# A minibinder against an XRE family transcriptional regulator

The starting design was a 79-residue minibinder that laid its second and third helices against an XRE family transcriptional regulator from Actinomycetes. The structures and binding effects described here all come from computation, and none was measured.

Target sequence: MTNHPAVEQVASEVRAAMARKRKTANDLASVLKMSPHTAGSRLNAKVPFNVVEIDVIARWLDVDPATLLPSMQALAPSSPAGAA

Starting design: SSEKKAKKIARYERIFRRAIRQIREVSRRRGWSSARIRRAIRIAEQLFQLQIYAILAGGVDDDLDDDEIVLIFLRLALR

Structure prediction before any mutation:
């Protein structure tokens, strides 16, 4: 199944922020209190991060949460997957 | 089930409406510019839409009450 652009955008920003802070998928699993498999599903955009998880991640990585959120363009219901 | 998802969406619609009201009130008390207030509202909108996608994908149940989630919206939007 092709991942929704908004879901992929969030996952991509989280991965980038983690890389800058030298955090691993296992670190994410630990902070969100979930299995490595479950954390991996979010990082690969199989399952969207939710609002509670974004709150935890932004504080954990000390980043402005706005940088993790999908653009309104990516959220548009009529926008096809992969449209830029 | 789709019935459970609809109930969760309705819950978050109420939370979102409360959050928008609180964001406008707090930002006004803080003397924020109209542009800064609009940015905060946009962030809350982005959070709400992301939460809807999470619910539709079979998202994780939280054990937080509505007040706690409203506070999360405020914390994220009023930075």
């Amino acid at each position: 199944m092709t991942n929704h652009p908004a879901v992929e955008q969030v996952a991509s920003e989280v991965r980038a922020a983690m890389a800058r802070k030298r955090k691993t998928a296992n670190d994410l699993a630990s902070v969100l209190k979930m299995s490595p498999h479950t954390a991996g599903s979010r990082l690969n955009a199989k399952v969207p991060f939710n609002v509670v998880e974004i709150d935890v991640i932004a504080r954990w990585l000390d980043v402005d949460p706005a940088t993790l959120l999908p653009s309104m363009q990516a959220l548009a219901p009529s926008s096809p997957a992969g449209a830029a | 089930s789709s019935e459970k998802k609809a109930k969760k969406i309705a819950r978050y619609e109420r939370i979102f409406r409360r959050a928008i009201r609180q964001i406008r009130e707090v930002s006004r008390r803080r003397g924020w510019s109209s542009a800064r207030i609009r940015r905060a509202i946009r962030i809350a909108e982005q959070l709400f839409q992301l939460q809807i996608y999470a619910i539709l994908a079979g998202g994780v149940d939280d054990d937080l009450d509505d007040d706690e989630i409203v506070l999360i919206f405020l914390r994220l939007a009023l930075r």

Helix 2 covered a largely hydrophobic surface. Binder L47 rested on target V51 and L69, and binder L50 on target V10, F49 and I54. Binder Q46 and Q51 hydrogen-bonded to the target backbone at P70 and V51, respectively, and binder R39 formed a salt bridge with target D64. From helix 3, binder R75 paired with target D55, while binder L76 lay against target D55 and P65.

Each new design was built from the best one so far, called the working design, and compared with it. Substitutions were carried forward only when they improved on it.

## The end of helix 2 and the adjoining loop

The first design changed A to S at position 57. Modelled in complex with the target, it was seemingly no different as a binder. Serine lay against target P48 just as alanine had, and its hydroxyl found no hydrogen-bond partner on the target. Alanine stayed.

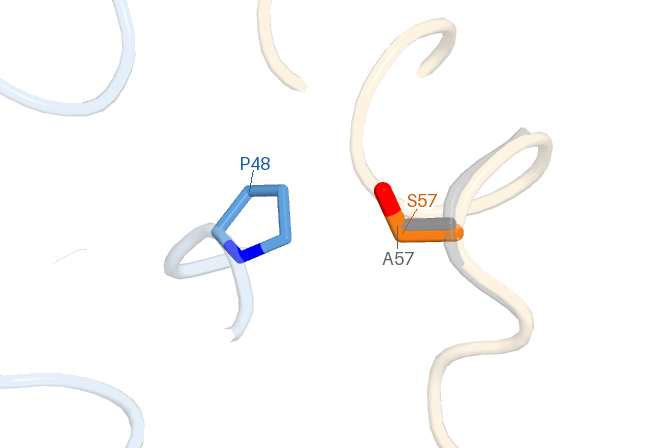
A to S at position 57 beside target P48, with the old side chain in gray, the new one in orange and target residues in blue, as in the other close-ups. Each close-up shows one of several predicted models, with close polar atoms joined by dashes; the text follows the consensus of the predictions, so the two can differ.

The next design combined G to A at position 59 with L to K at position 64, and the predicted interaction with the target benefited. Both positions lay in the loop after helix 2. Glycine had made no steady contact, whereas A59 formed a backbone hydrogen bond to target N50. Binder K64 rested on target V52 as leucine had, and binder L50 lost touch with target F49. Alanine restricts a backbone more than glycine does and may have steadied the loop, though this pair alone could not apportion the credit. Both substitutions entered the working design.

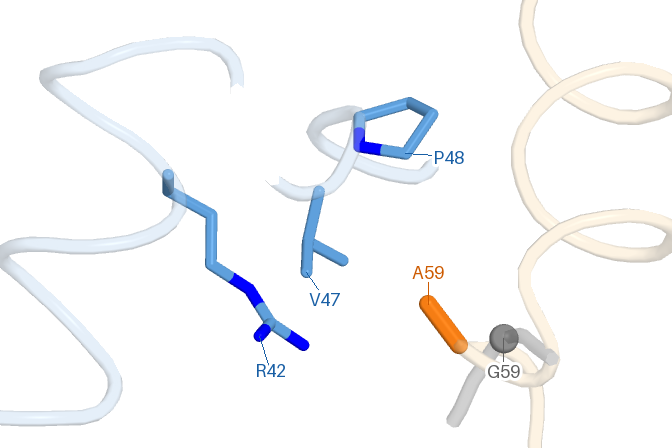
G to A at position 59, with target R42, V47 and P48.

## Target V51 and its surroundings

A binder with Q to T at position 51 and R to L at position 79 was a far weaker predicted hit than the working design. Binder Q51 had both packed against target V51 and hydrogen-bonded to its backbone, but the shorter, branched threonine only grazed it. At the binder's C terminus, leucine kept the contact with target P65 and lost arginine's hydrogen bond to the backbone of target V63. Binder I72 gained a contact with target V51. Either lost hydrogen bond could have mattered, and the pair was discarded.

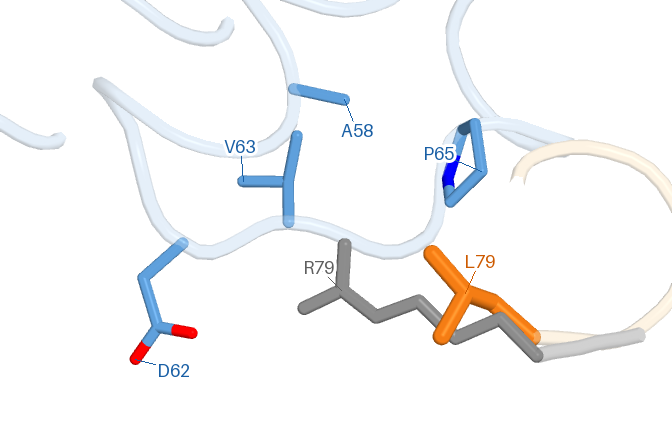
R to L at position 79, with target A58, D62, V63 and P65.

The variant with L to A at position 47 and Q to F at position 51 seemed a weaker binder in the model. Alanine still touched target V51 and L69, though with much less side chain to offer. Phenylalanine lay on target V51 and V52 but could not supply glutamine's hydrogen bond. Binder L50 also shifted, leaving target I54 for V51 and P70. Thinner packing, the missing hydrogen bond or both may have been responsible, and neither substitution was kept.

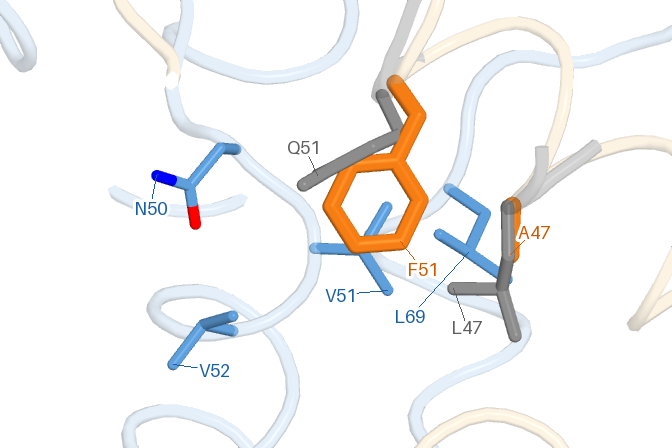
L to A at position 47 and Q to F at position 51, with target N50, V51, V52 and L69.

## The flanks at target D55 and H4

With R to K at position 75, the computed interaction was essentially unaffected. Lysine preserved the salt bridge to target D55 and, like arginine, sat close to the positive charge of target R59. The same attraction and repulsion remained, and arginine was retained.

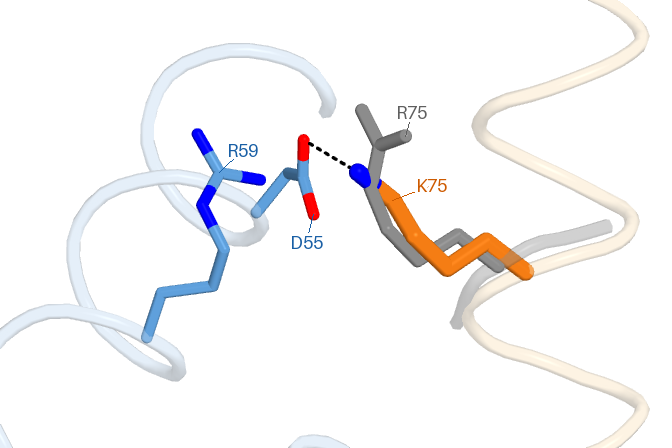
R to K at position 75, with target D55 and R59.

Changing Y to L at position 53 gave a stronger predicted hit than the working design. In that design, the tyrosine on helix 2 had hydrogen-bonded to target H4 and packed against target H4, A6, V7, P48 and L75. Leucine kept only the packing on H4, while distant binder R79 picked up target D64. These contacts did not explain the gain. A medium-sized aliphatic side chain may simply have been easier to accommodate than the ring. L53 joined the working design.

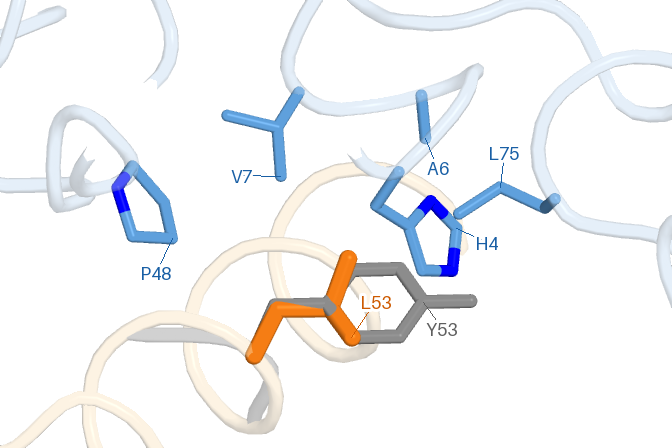
Y to L at position 53, with target H4, A6, V7, P48 and L75.

## Helix 1 and the C-terminal end

The variant with K to R at position 7 appeared to bind no differently when modelled with the target. This position lay on helix 1, where neither side chain made steady contact with the target. Elsewhere, binder I72 gained target V52 and binder R79 lost target D64, to no evident effect. Lysine stayed.

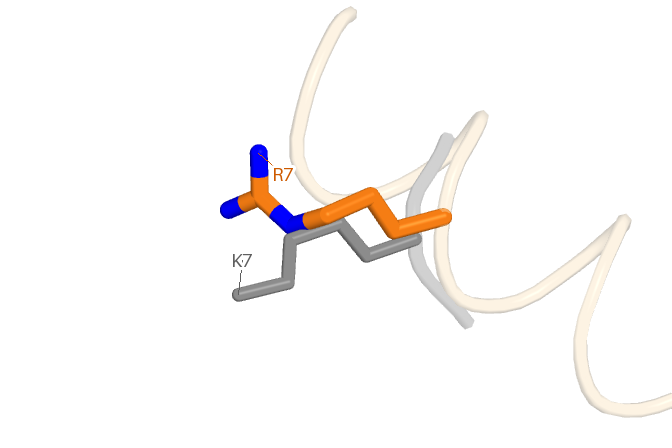
K to R at position 7, with no target residue near enough to be drawn.

The predicted interaction was also little affected by R to K at position 79. Lysine remained against target P65 but gave up the hydrogen bond to target V63 and the packing on target D64. Those contacts therefore looked dispensable, as is plausible for a residue at the very end of a chain. Arginine remained in place.

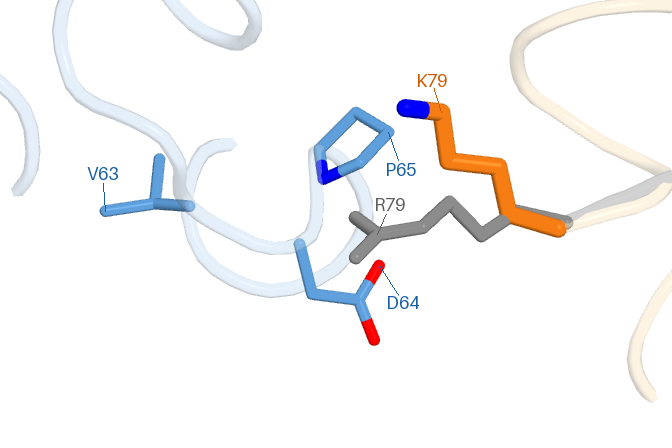
R to K at position 79, with target V63, D64 and P65.

A binder with R to F at position 75 was computed to be a comparable hit to the working design. The salt bridge to target D55 disappeared, and the ring merely brushed target R59. Binder F73 gained a contact with target V51. Removing the charge also removed the repulsion from R59, so loss and relief may have cancelled, or the salt bridge may have contributed little. The substitution was not adopted.

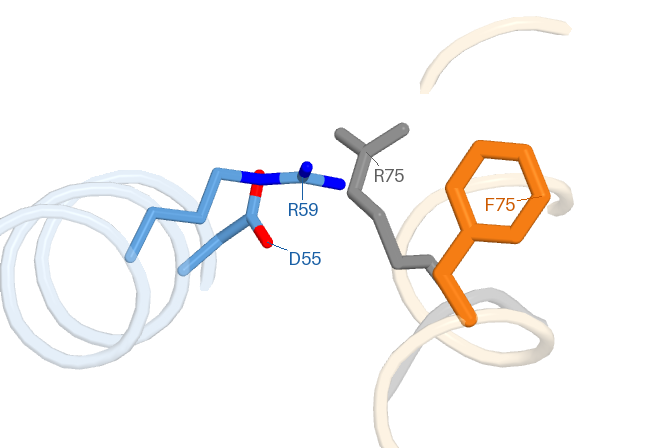
R to F at position 75, with target D55 and R59.

## The middle of helix 2 and the tip of helix 3

Modelled with the target, the variant with Q to N at position 51 was seemingly just as good a binder. Although shorter, asparagine kept both the packing on target V51 and the hydrogen bond to its backbone. Small gains appeared elsewhere, including binder I43 against target L69. Threonine and phenylalanine had each lacked that hydrogen bond, which suggested that an amide suited this position, although neither had been tried alone. Glutamine stayed.

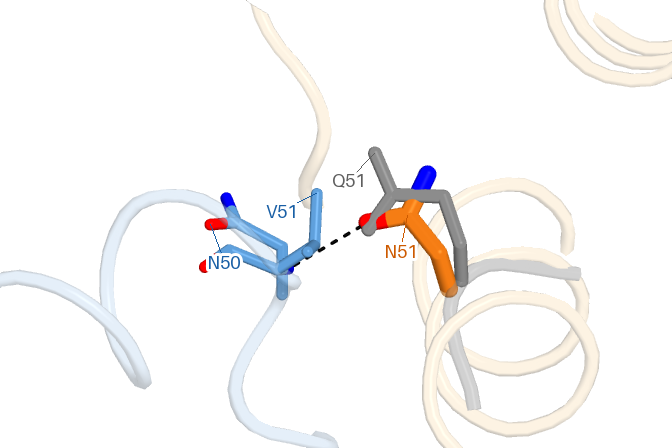
Q to N at position 51, with target N50 and V51.

After L to V at position 50, the predicted interaction was about the same. Leucine had reached target V10 and I54, whereas the shorter valine rested on target P70. One hydrophobic contact apparently could stand in for another here, but with no advantage, so leucine was kept.

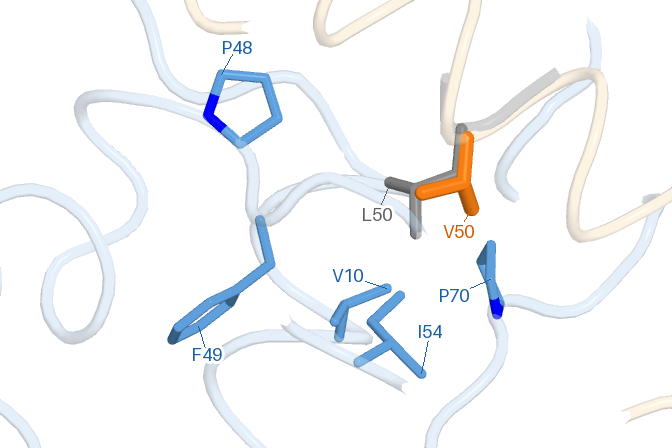
L to V at position 50, with target V10, P48, F49, I54 and P70.

Pairing L to V at position 76 with R to H at position 79 produced a hit predicted to match the working design. Valine kept target P65 but no longer reached target D55. Histidine lay on target D64 and P65 without the hydrogen bond to V63. Binder L50 and I72 gained contacts with target P70 and V52, respectively. This end of the binder seemed to tolerate trimming, and the working design was unchanged.

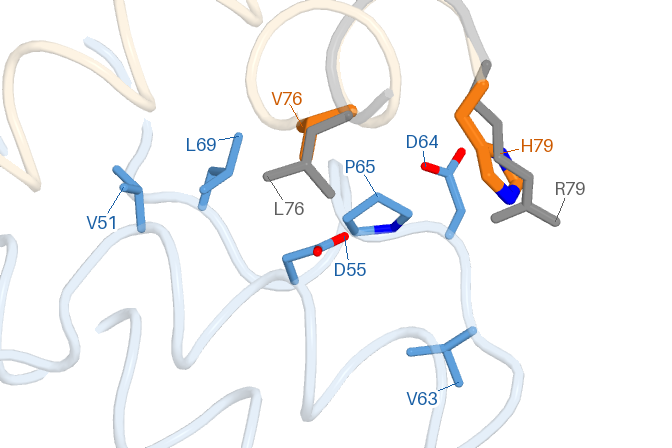
L to V at position 76 and R to H at position 79, with target V51, D55, V63, D64, P65 and L69.

## The target-facing side of helix 2

The design with L to Y at position 47 and A to L at position 59 was, in the model, apparently a weaker binder. Tyrosine kept leucine's contacts with target V51 and L69, added I54 and P65, and hydrogen-bonded to the P65 backbone. Binder L59 retained the backbone hydrogen bond to target N50 and added packing on target V47 and P48. The added contacts offered no explanation for the decline. Either larger side chain might have strained the fit, and both were dropped.

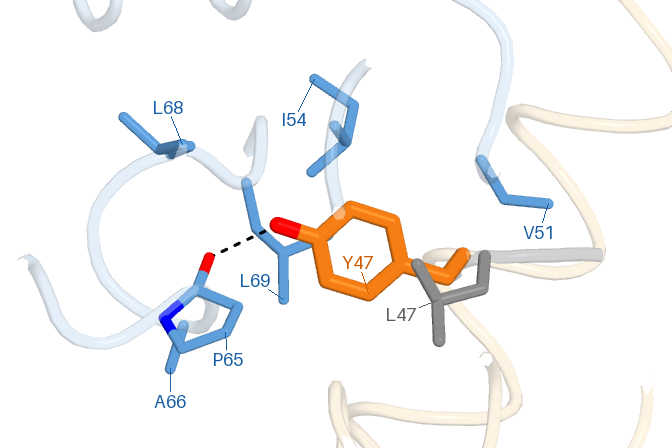
L to Y at position 47, with target V51, I54, P65, A66, L68 and L69.

With Q to N at position 46 and L to A at position 53, the predicted interaction suffered badly. Binder Q46 had packed on target L69 and hydrogen-bonded to the backbone of target P70, but asparagine did neither and touched target M72 instead. Alanine left target H4 and scarcely reached target P48. Binder I43 also lost target A66, and binder L50 lost target V10. Shortening both side chains probably loosened helix 2 along its length, though their separate shares were unknown. Neither was carried forward.

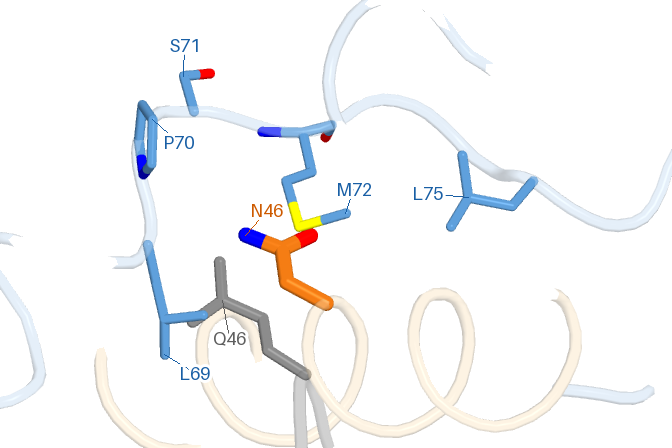
Q to N at position 46, with target L69, P70, S71, M72 and L75.

A binder with L to F at position 50 was a weaker predicted hit than the working design. The ring kept target V10 and I54 and also reached A6, V7, P70 and L75. However, binder L47 lost target V51, binder A54 moved from target N50 to P48, and binder A59 lost its hydrogen bond to N50. Since valine had been tolerated here, the likely problem was excess bulk displacing neighbouring parts of the interface. Leucine stayed.

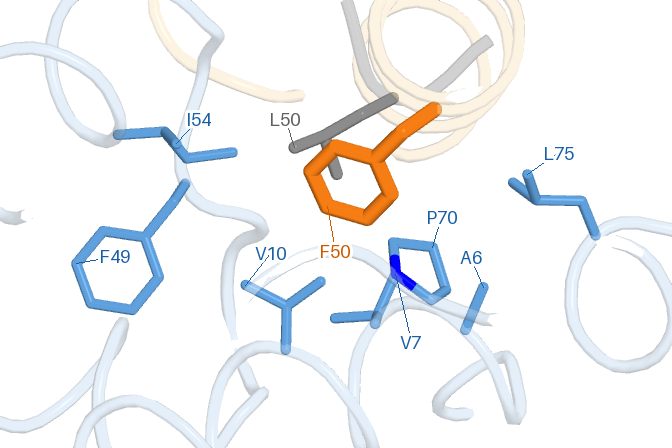
L to F at position 50, with target A6, V7, V10, F49, I54, P70 and L75.

## The rim of the interface

The variant with I to V at position 72 looked no different as a binder in the modelled complex. Valine, on helix 3, kept isoleucine's contact with target D55 and also touched target V51. Either branched hydrophobic side chain seemed adequate, and isoleucine was retained.

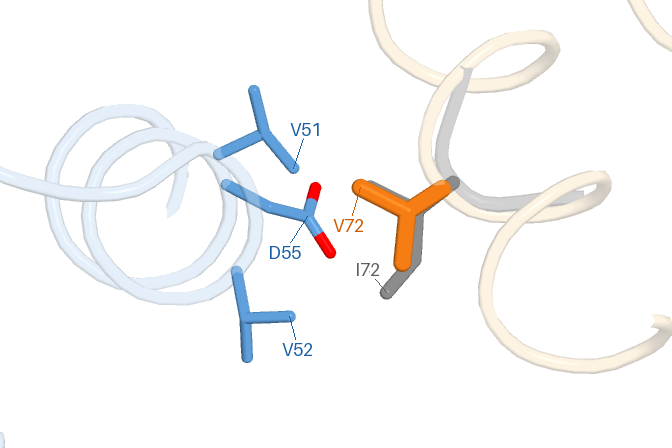
I to V at position 72, with target V51, V52 and D55.

The computed interaction was largely unaffected by Q to L at position 49. Glutamine had rested on target L75, and leucine touched both L75 and M72. Binder Q46 also reached target L75. Leucine was a reasonable chemical match for these nonpolar neighbours, but extra packing at this edge brought no evident benefit, and it was not kept.

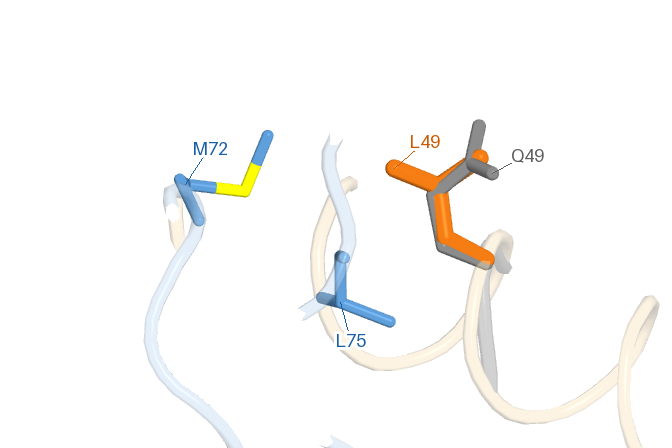
Q to L at position 49, with target M72 and L75.

Reverting K to L at position 64 gave a comparable predicted hit. Both side chains rested on target V52, which lysine can do through its hydrocarbon stem. This suggested that the earlier gain from the loop pair came mainly from A59, although position 53 had changed in the meantime. Lysine stayed.

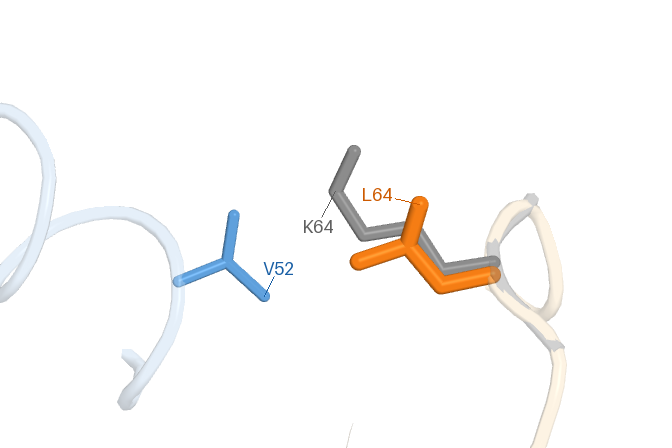
K to L at position 64, with target V52.

The variant with R to A at position 79 was seemingly no different in modelled binding. Alanine still touched target P65, while the contacts with target V63 and D64 vanished. Lysine, histidine and alanine had now all been tolerated here. That made threonine at position 51 the likelier cause of the large loss seen when it was paired with L79, though this remained an inference. Arginine was kept.

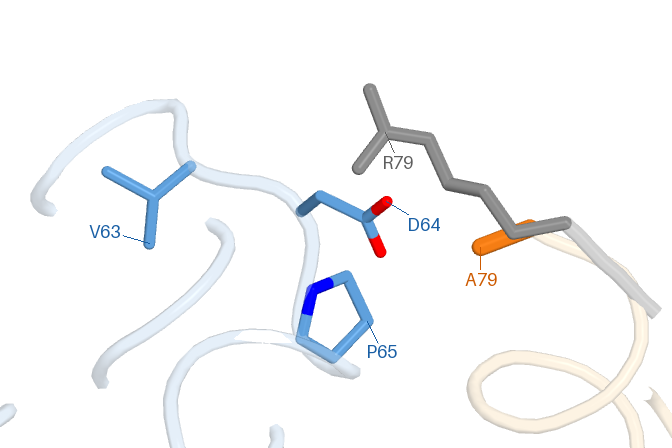
R to A at position 79, with target V63, D64 and P65.

## The overall best design

The best design carried Y to L at position 53, G to A at position 59 and L to K at position 64. It was predicted to bind far better than the starting design, and its interface was modelled with confidence.

Final design: SSEKKAKKIARYERIFRRAIRQIREVSRRRGWSSARIRRAIRIAEQLFQLQILAILAGAVDDDKDDDEIVLIFLRLALR

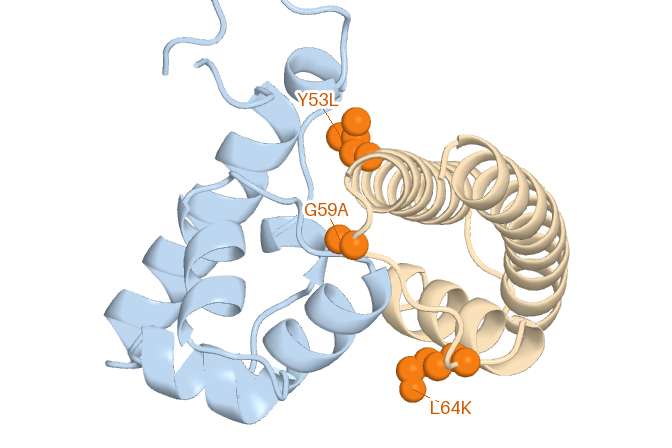
The whole final complex, with the target in pale blue, the binder in pale orange and the side chains that differ from the start as orange spheres.

## What this target wants from a binder

The predictions favored an interface carried by helix 2, with medium-sized aliphatic side chains facing the target. Leucine at binder position 47 covered target V51 and L69, leucine at 50 reached target V10 and I54, and leucine at 53 met target H4. Valine also served at position 50.

They also favored hydrogen bonds around this hydrophobic surface. Glutamine or asparagine at binder position 51 reached the backbone of target V51, glutamine at 46 reached that of target P70, and the backbone of alanine at 59 bonded to target N50. The evidence for positions 46, 47 and 59 came only from paired substitutions.

Binder positions 49, 57, 64, 72, 75, 76 and 79 were more permissive, and even the salt bridge to target D55 could be given up. The salt bridge from binder R39 to target D64 persisted but was never tested.

The clearest things to avoid were phenylalanine at position 50 and tyrosine at 53, each of which touched more of the target than leucine yet gave weaker predicted binding. The predictions also disfavored the pairs that removed the amide at 51, enlarged 47 and 59 together, or shortened 46 and 53 together.